The target was the anti-sigma factor antagonist from Hyphomicrobiales.

Target sequence: MITITDTTEGNATVVHPIGKMDTLTAKTFEAHLKKHIDNGQGALLINMAGVDYVSSFGLRSLLIAAKMLAPANRKYVLFALNPQVHDVLRVSGFLKIIKVVASQEEALAEVAPSAPDAN

Starting minibinder sequence: SGLDEEADALLEELIREIKQLYENRDDGGEAIRRRQALVEEAQKAQYGFLDLITDAIDAGDDDALRRVIEQIRRFIAKVKREAAQ

Predicted complex (target, then binder):
Amino acid sequence: MITITDTTEGNATVVHPIGKMDTLTAKTFEAHLKKHIDNGQGALLINMAGVDYVSSFGLRSLLIAAKMLAPANRKYVLFALNPQVHDVLRVSGFLKIIKVVASQEEALAEVAPSAPDAN
Amino acid sequence: SGLDEEADALLEELIREIKQLYENRDDGGEAIRRRQALVEEAQKAQYGFLDLITDAIDAGDDDALRRVIEQIRRFIAKVKREAAQ
């Protein structure tokens, strides 16, 4: 089971998954992220504090979001990973692809506002 | 199906092999470069296997899934063999 809630911080969407990212839940989580990517224009932040396990299928759902956001130059940051989940990303090489920080405050700092319009 | 669980278990085994390669990178110079190359190869293969497994599961194609499972088994054996050199 995975429970997903969303909050908004400025132009950024913060997604809060709680539970396990595995073969049973990865498609639900992936579809949820895709909805926000397709329907939004700002940065996407993922609060991993409530995620206690990430299988290979969970890793894929996180990578698909990165692949969708990169062409649009939209920021994508994960934060608050526990040590076990962080280690899975590290050994899989995902830290080279996905920005990971310790806290929501740091994640918000990473997603700087767009340059002002000079109208 | 039991094929989905088998595929997931094999991918978890591959992650464990990658972790062992990372943790055993305390040798000097040349050995470090060989193990780092093997880590990079294994990480890339993991990404490819994830895509193939997901596509086979989404299509309900058990024959394709069995073929990917066998490819993963052979790749893990390769990693273990090369890690022992």

All structures were predicted, and the binding outcomes were computed from them rather than measured.

The first round tested Q43T, which gave a loss in predicted affinity against the starting design. On the binder's second helix, Gln43 had hydrogen-bonded to the backbone of target Val91 and rested against target Ser92. The shorter threonine only grazed this region, suggesting that reach mattered. The starting design remained the template, the best design so far and the basis for the next round.

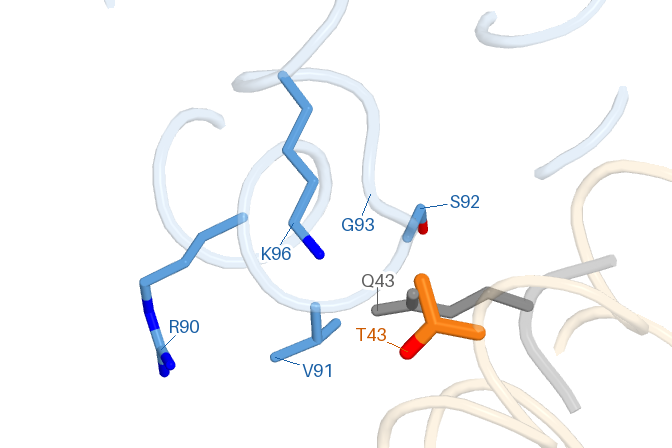
Q43T is shown near target Val91, Ser92 and Gly93, with the old side chain gray, the new one orange and target residues blue. The close-ups each come from a single predicted structure, whose polar contacts are dashed; the text counts only contacts that most of the models share.

After D8E, the binder was predicted to roughly match the template in affinity. Asp8, on its first helix, had leaned on target Phe57, whereas the longer glutamate hydrogen-bonded to target Thr23 and Ser55. The exchange apparently came out even, and aspartate stayed.

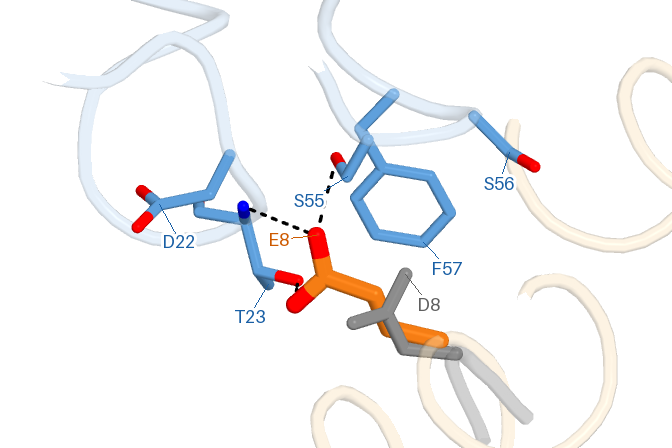
D8E is shown with target Thr23, Ser55 and Phe57.

The thing to know about I18W was that it greatly weakened the predicted interaction. Ile18, on the binder's first helix, had sat against target Val91, but the tryptophan variant could not be placed reliably on the target. Its large indole may have been too bulky, and the replacement was dropped.

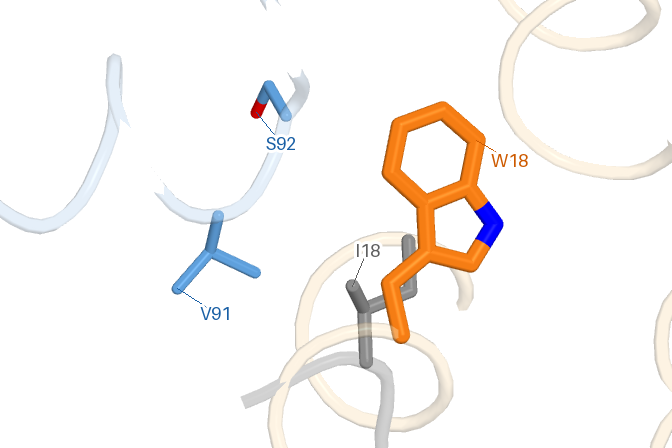
I18W appears beside target Val91 and Ser92.

Predicted binding after Y22L was greatly improved. Leucine touched target Val91 from the first helix, just as tyrosine had. The new contacts lay elsewhere: binder Ile15 reached target Val91, while binder Gln43 met target Gly93 and hydrogen-bonded to target Lys96. The smaller side chain may have let both helices settle more closely. This variant became the template.

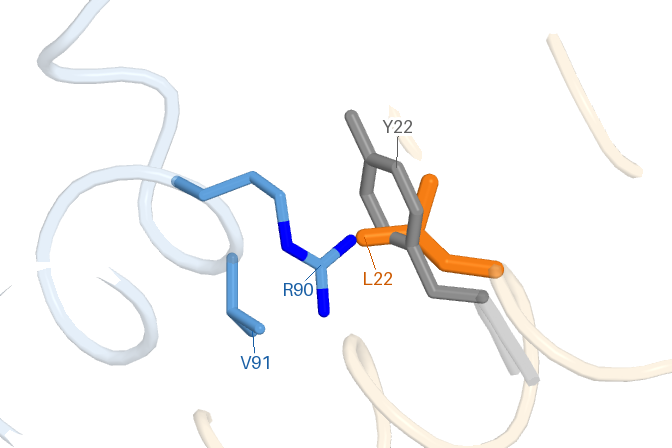
Y22L is shown with target Arg90 and Val91.

In models of the complex, the L50F variant bound far more favorably than the template. Leu50, on the binder's second helix, had touched only target Ser56. Phenylalanine also reached target Leu59, Arg60 and Phe94, so its broad ring plausibly filled a largely hydrophobic patch. On the first helix, binder Ala7 gained contact with target Phe57 and binder Asp8 added hydrogen bonds to target Ser55 and Ser56, although binder Glu12 lost one to Ser56. L50F was carried forward.

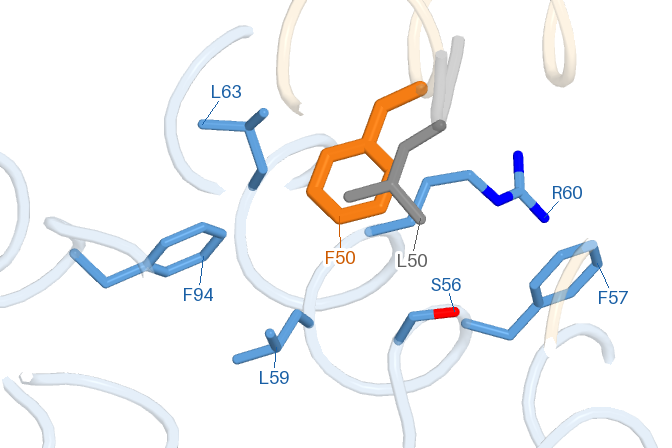
L50F appears among target Ser56, Leu59, Arg60 and Phe94.

Variant D8T/I18K/F50V showed a large loss in computed affinity. In the template, Asp8 had hydrogen-bonded across target Ser55 to Phe57, Ile18 had touched target Val91, and Phe50 had covered the hydrophobic patch. The variant yielded no trustworthy bound arrangement. Lost hydrogen bonds, a charge beside a nonpolar surface or an undersized valine could each have contributed, but this round could not separate them. None was kept.

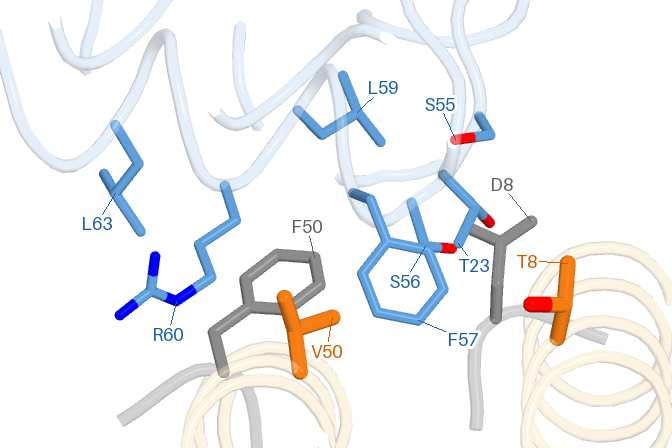
D8T and F50V are shown with target Thr23, Ser55, Ser56, Phe57, Leu59 and Arg60.

After D4W/Q46E/Y47I, expected affinity was about level with the template. On the binder's first helix, Trp4 kept contact with target Phe57 and exchanged target Thr23 for Lys27. On the second, Glu46 still hydrogen-bonded to target Ser92, though no longer to its backbone. Binder Ile47 touched only target Ile97, giving up tyrosine's contact with target Phe94 and its hydrogen bonds to the nearby backbone. Gains and losses may have canceled, and the template stood.

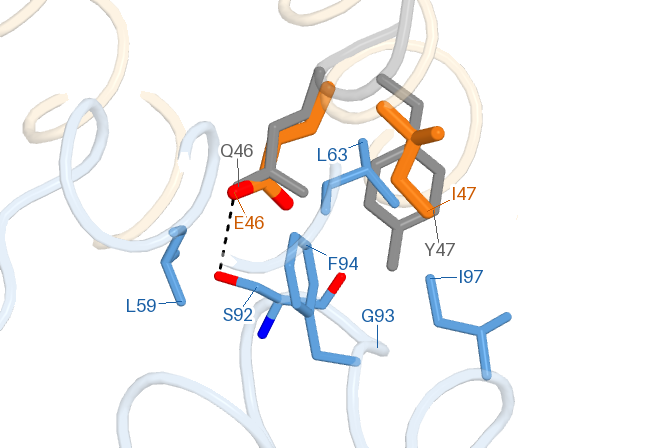
Q46E and Y47I appear near target Ser92, Phe94 and Ile97.

The main point about I18M/D27G/Y47F was that it strengthened the modelled interaction. Lacking tyrosine's hydroxyl, binder Phe47 lost the hydrogen bonds to the target backbone and lay against target Leu63, Gly93, Phe94 and Ile97, a setting suited to a nonpolar ring. Binder Met18 only brushed target Val91 and Ser92, and loop position 27 had no lasting contact before or after. Binder Ile15 shifted from target Val91 to Ser92. No single replacement could be credited, and all three entered the template.

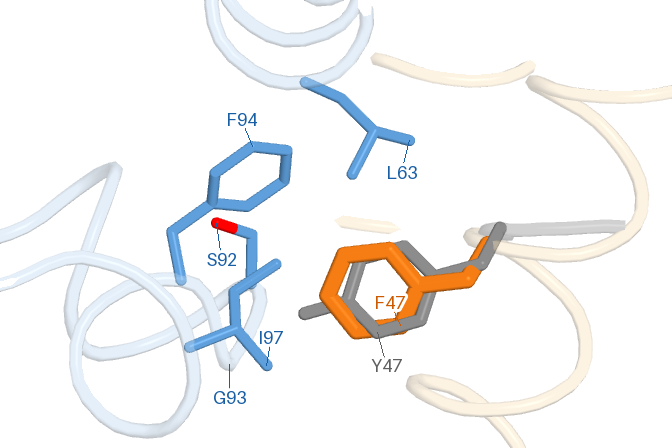
Y47F is shown with target Leu63, Gly93, Phe94 and Ile97.

Computed binding after D8N was essentially unchanged. Asparagine, similar to aspartate in shape, kept the hydrogen bonds to target Ser55 and to the backbone of target Ser56 and Phe57. Other bonds to Ser56 disappeared, while binder Glu12 gained some there. The negative charge therefore seemed dispensable, but the template retained Asp8.

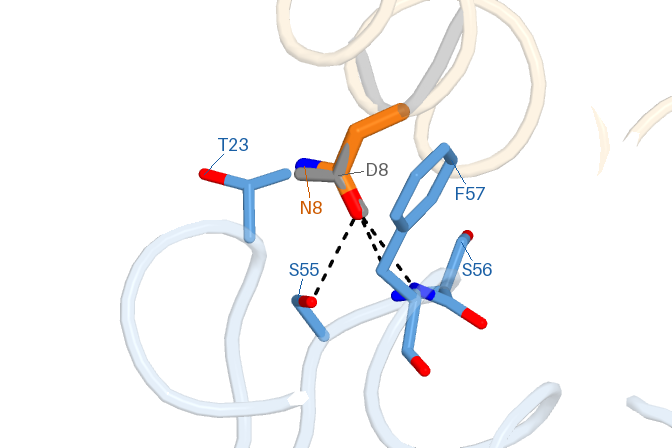
D8N appears beside target Thr23, Ser55, Ser56 and Phe57.

In the predicted complex, the I15L variant bound about as favorably as the template. From the first helix, leucine kept isoleucine's contact with target Ser92 and added Val91. Meanwhile, binder Asp8 lost hydrogen bonds to target Ser56 and binder Glu12 gained one. Reshaping this hydrophobic side chain brought no evident net benefit, so Ile15 stayed.

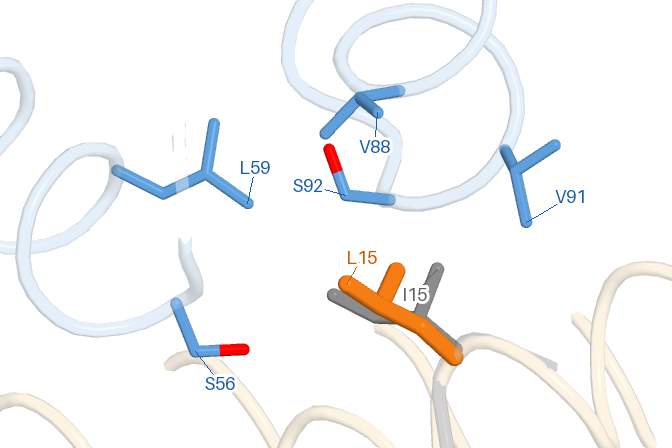
I15L is shown near target Val88, Val91 and Ser92.

Variant V39I gave no appreciable change in predicted affinity. Val39, on the binder's second helix, had only skimmed target Val91. The larger isoleucine made no persistent contact, and binder Leu22 lost its own with Val91. Position 39 appeared peripheral, and valine was kept.

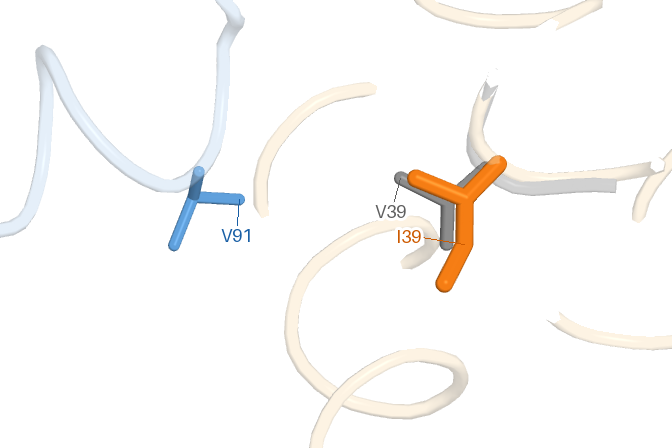
V39I appears with target Val91.

After F50L, the binder showed near parity with the template in modelled affinity, although this reversed an earlier large gain. Leucine gave up target Ser56 and Leu59 but held Arg60, Leu63 and Phe94, whereas just before L50F it had reached only Ser56. The intervening replacements, perhaps the nearby Y47F, may have helped leucine reach the patch, making the ring's value dependent on its surroundings. The template kept Phe50.

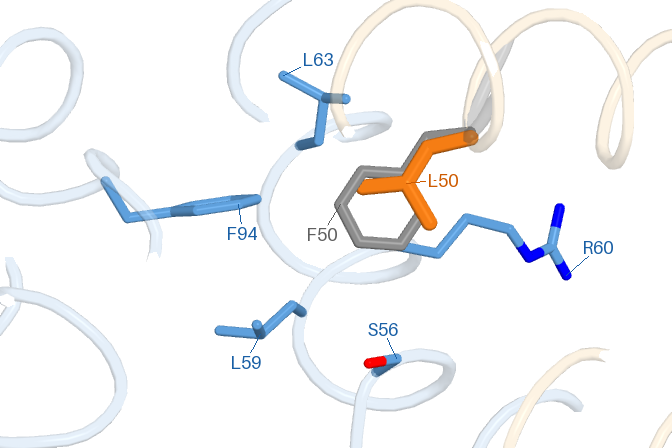
F50L is shown among target Leu59, Arg60, Leu63 and Phe94.

As for D58N, it left the predicted interaction much as it was. Neither side chain at this second-helix position stayed in contact with the target, which probably explained why removing the charge mattered little. The replacement was not adopted.

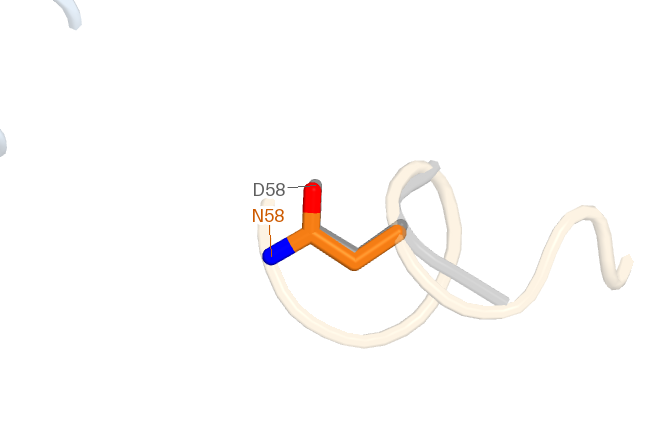
D58N is shown with no target residue close enough to be drawn.

Expected binding after D4Y/E12Y/M18L, all on the first helix, was about the same. Binder Tyr4 touched target Phe57 as aspartate had. Binder Tyr12 stayed against target Ser55, reached target Val88 and hydrogen-bonded to target Ser56 through its own backbone. Binder Leu18, like methionine, hardly met target Val91. Positions 4 and 12 seemed to have room for aromatic rings, but the template was unchanged.

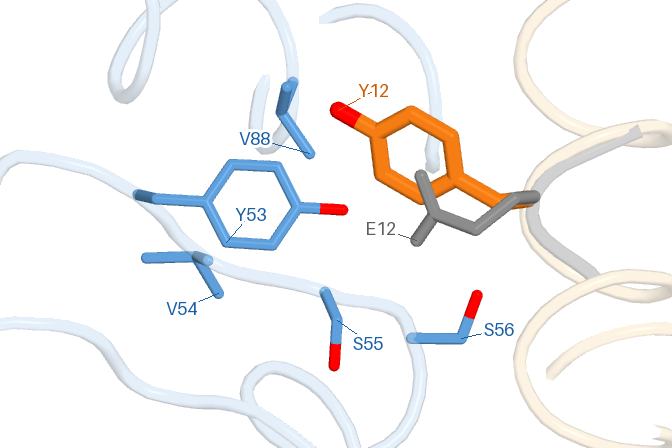
E12Y appears near target Ser55, Ser56 and Val88.

In the modelled complex, the T54R variant bound less favorably than the template. Thr54, on the binder's second helix, had hydrogen-bonded to target Arg60 and touched target Ile64. Arginine kept the latter contact, lost the hydrogen bond and brought a positive charge close to target Lys67. Repulsion and the missing bond were both plausible causes, and threonine stayed.

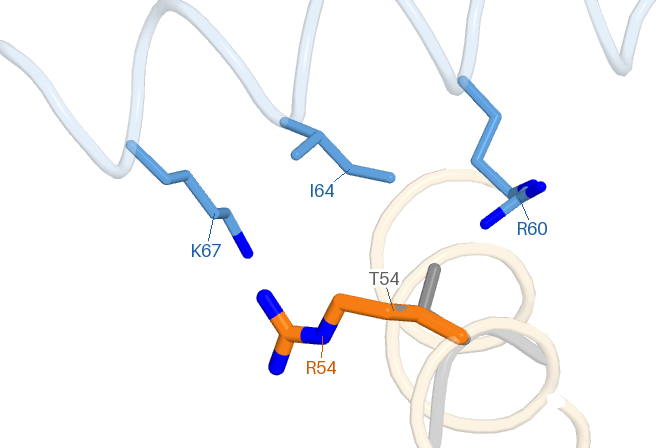
T54R is shown with target Arg60, Ile64 and Lys67.

Variant E5R/D8N/L11K showed a large loss in predicted affinity. Binder position 5 went from grazing target Thr23 and Leu24 to having no stable contact, and binder Asn8 behaved as before. Binder Lys11 still touched target Ser56, but binder Ala7 lost its packing against target Phe57, as did binder Ile15 and Gln46 against target Ser92. Since D8N alone had been tolerated, suspicion fell on the new positive charges on the first helix, although neither was tested separately. The variant was set aside.

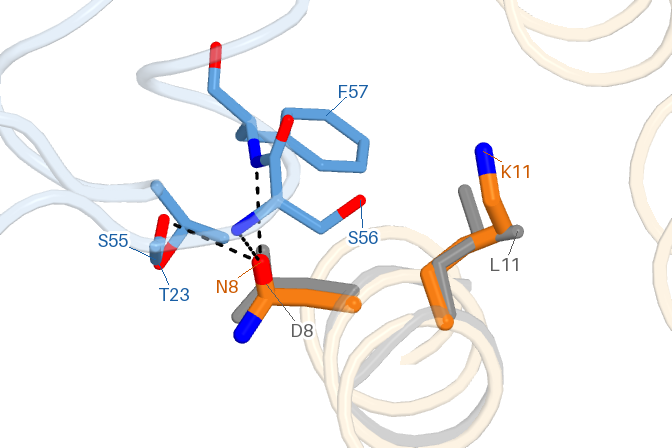
D8N and L11K appear beside target Thr23, Ser55, Ser56 and Phe57.

The best design overall carried I18M/Y22L/D27G/Y47F/L50F and was predicted to bind far more favorably than the start, with a confidently modelled interface.

Final sequence: SGLDEEADALLEELIREMKQLLENRDGGGEAIRRRQALVEEAQKAQFGFFDLITDAIDAGDDDALRRVIEQIRRFIAKVKREAAQ

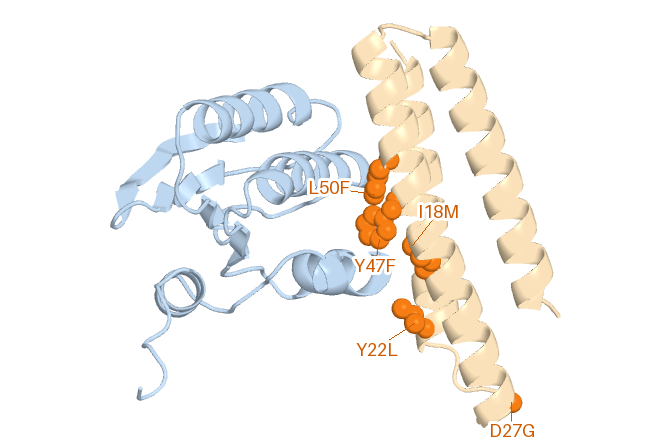
The whole final complex is shown with the target pale blue, the binder pale orange and the side chains that differ from the start as orange spheres.

The predictions favored a binder that covered the target's Leu59, Leu63, Phe94 and Ile97 with hydrophobic side chains at positions 47 and 50. The best design had phenylalanine at both, though leucine served about as well at 50 in that background. Beside target Val91, the models preferred leucine to tyrosine at binder position 22 and accepted moderately sized nonpolar residues at 15 and 18.

Around these contacts, the predictions favored well-placed polar groups: aspartate or asparagine at binder position 8 for target Ser55 to Phe57, glutamine at 43 for the backbone of target Val91, and threonine at 54 for target Arg60. Binder Lys19 and Asp51 formed salt bridges with target Asp87 and Lys67, respectively, although neither was varied. The models argued against tryptophan at binder position 18, threonine at 43 and arginine at 54. Arginine at 5, threonine at 8, lysine at 11 or 18 and valine at 50 also warranted caution, but were tried only in combinations.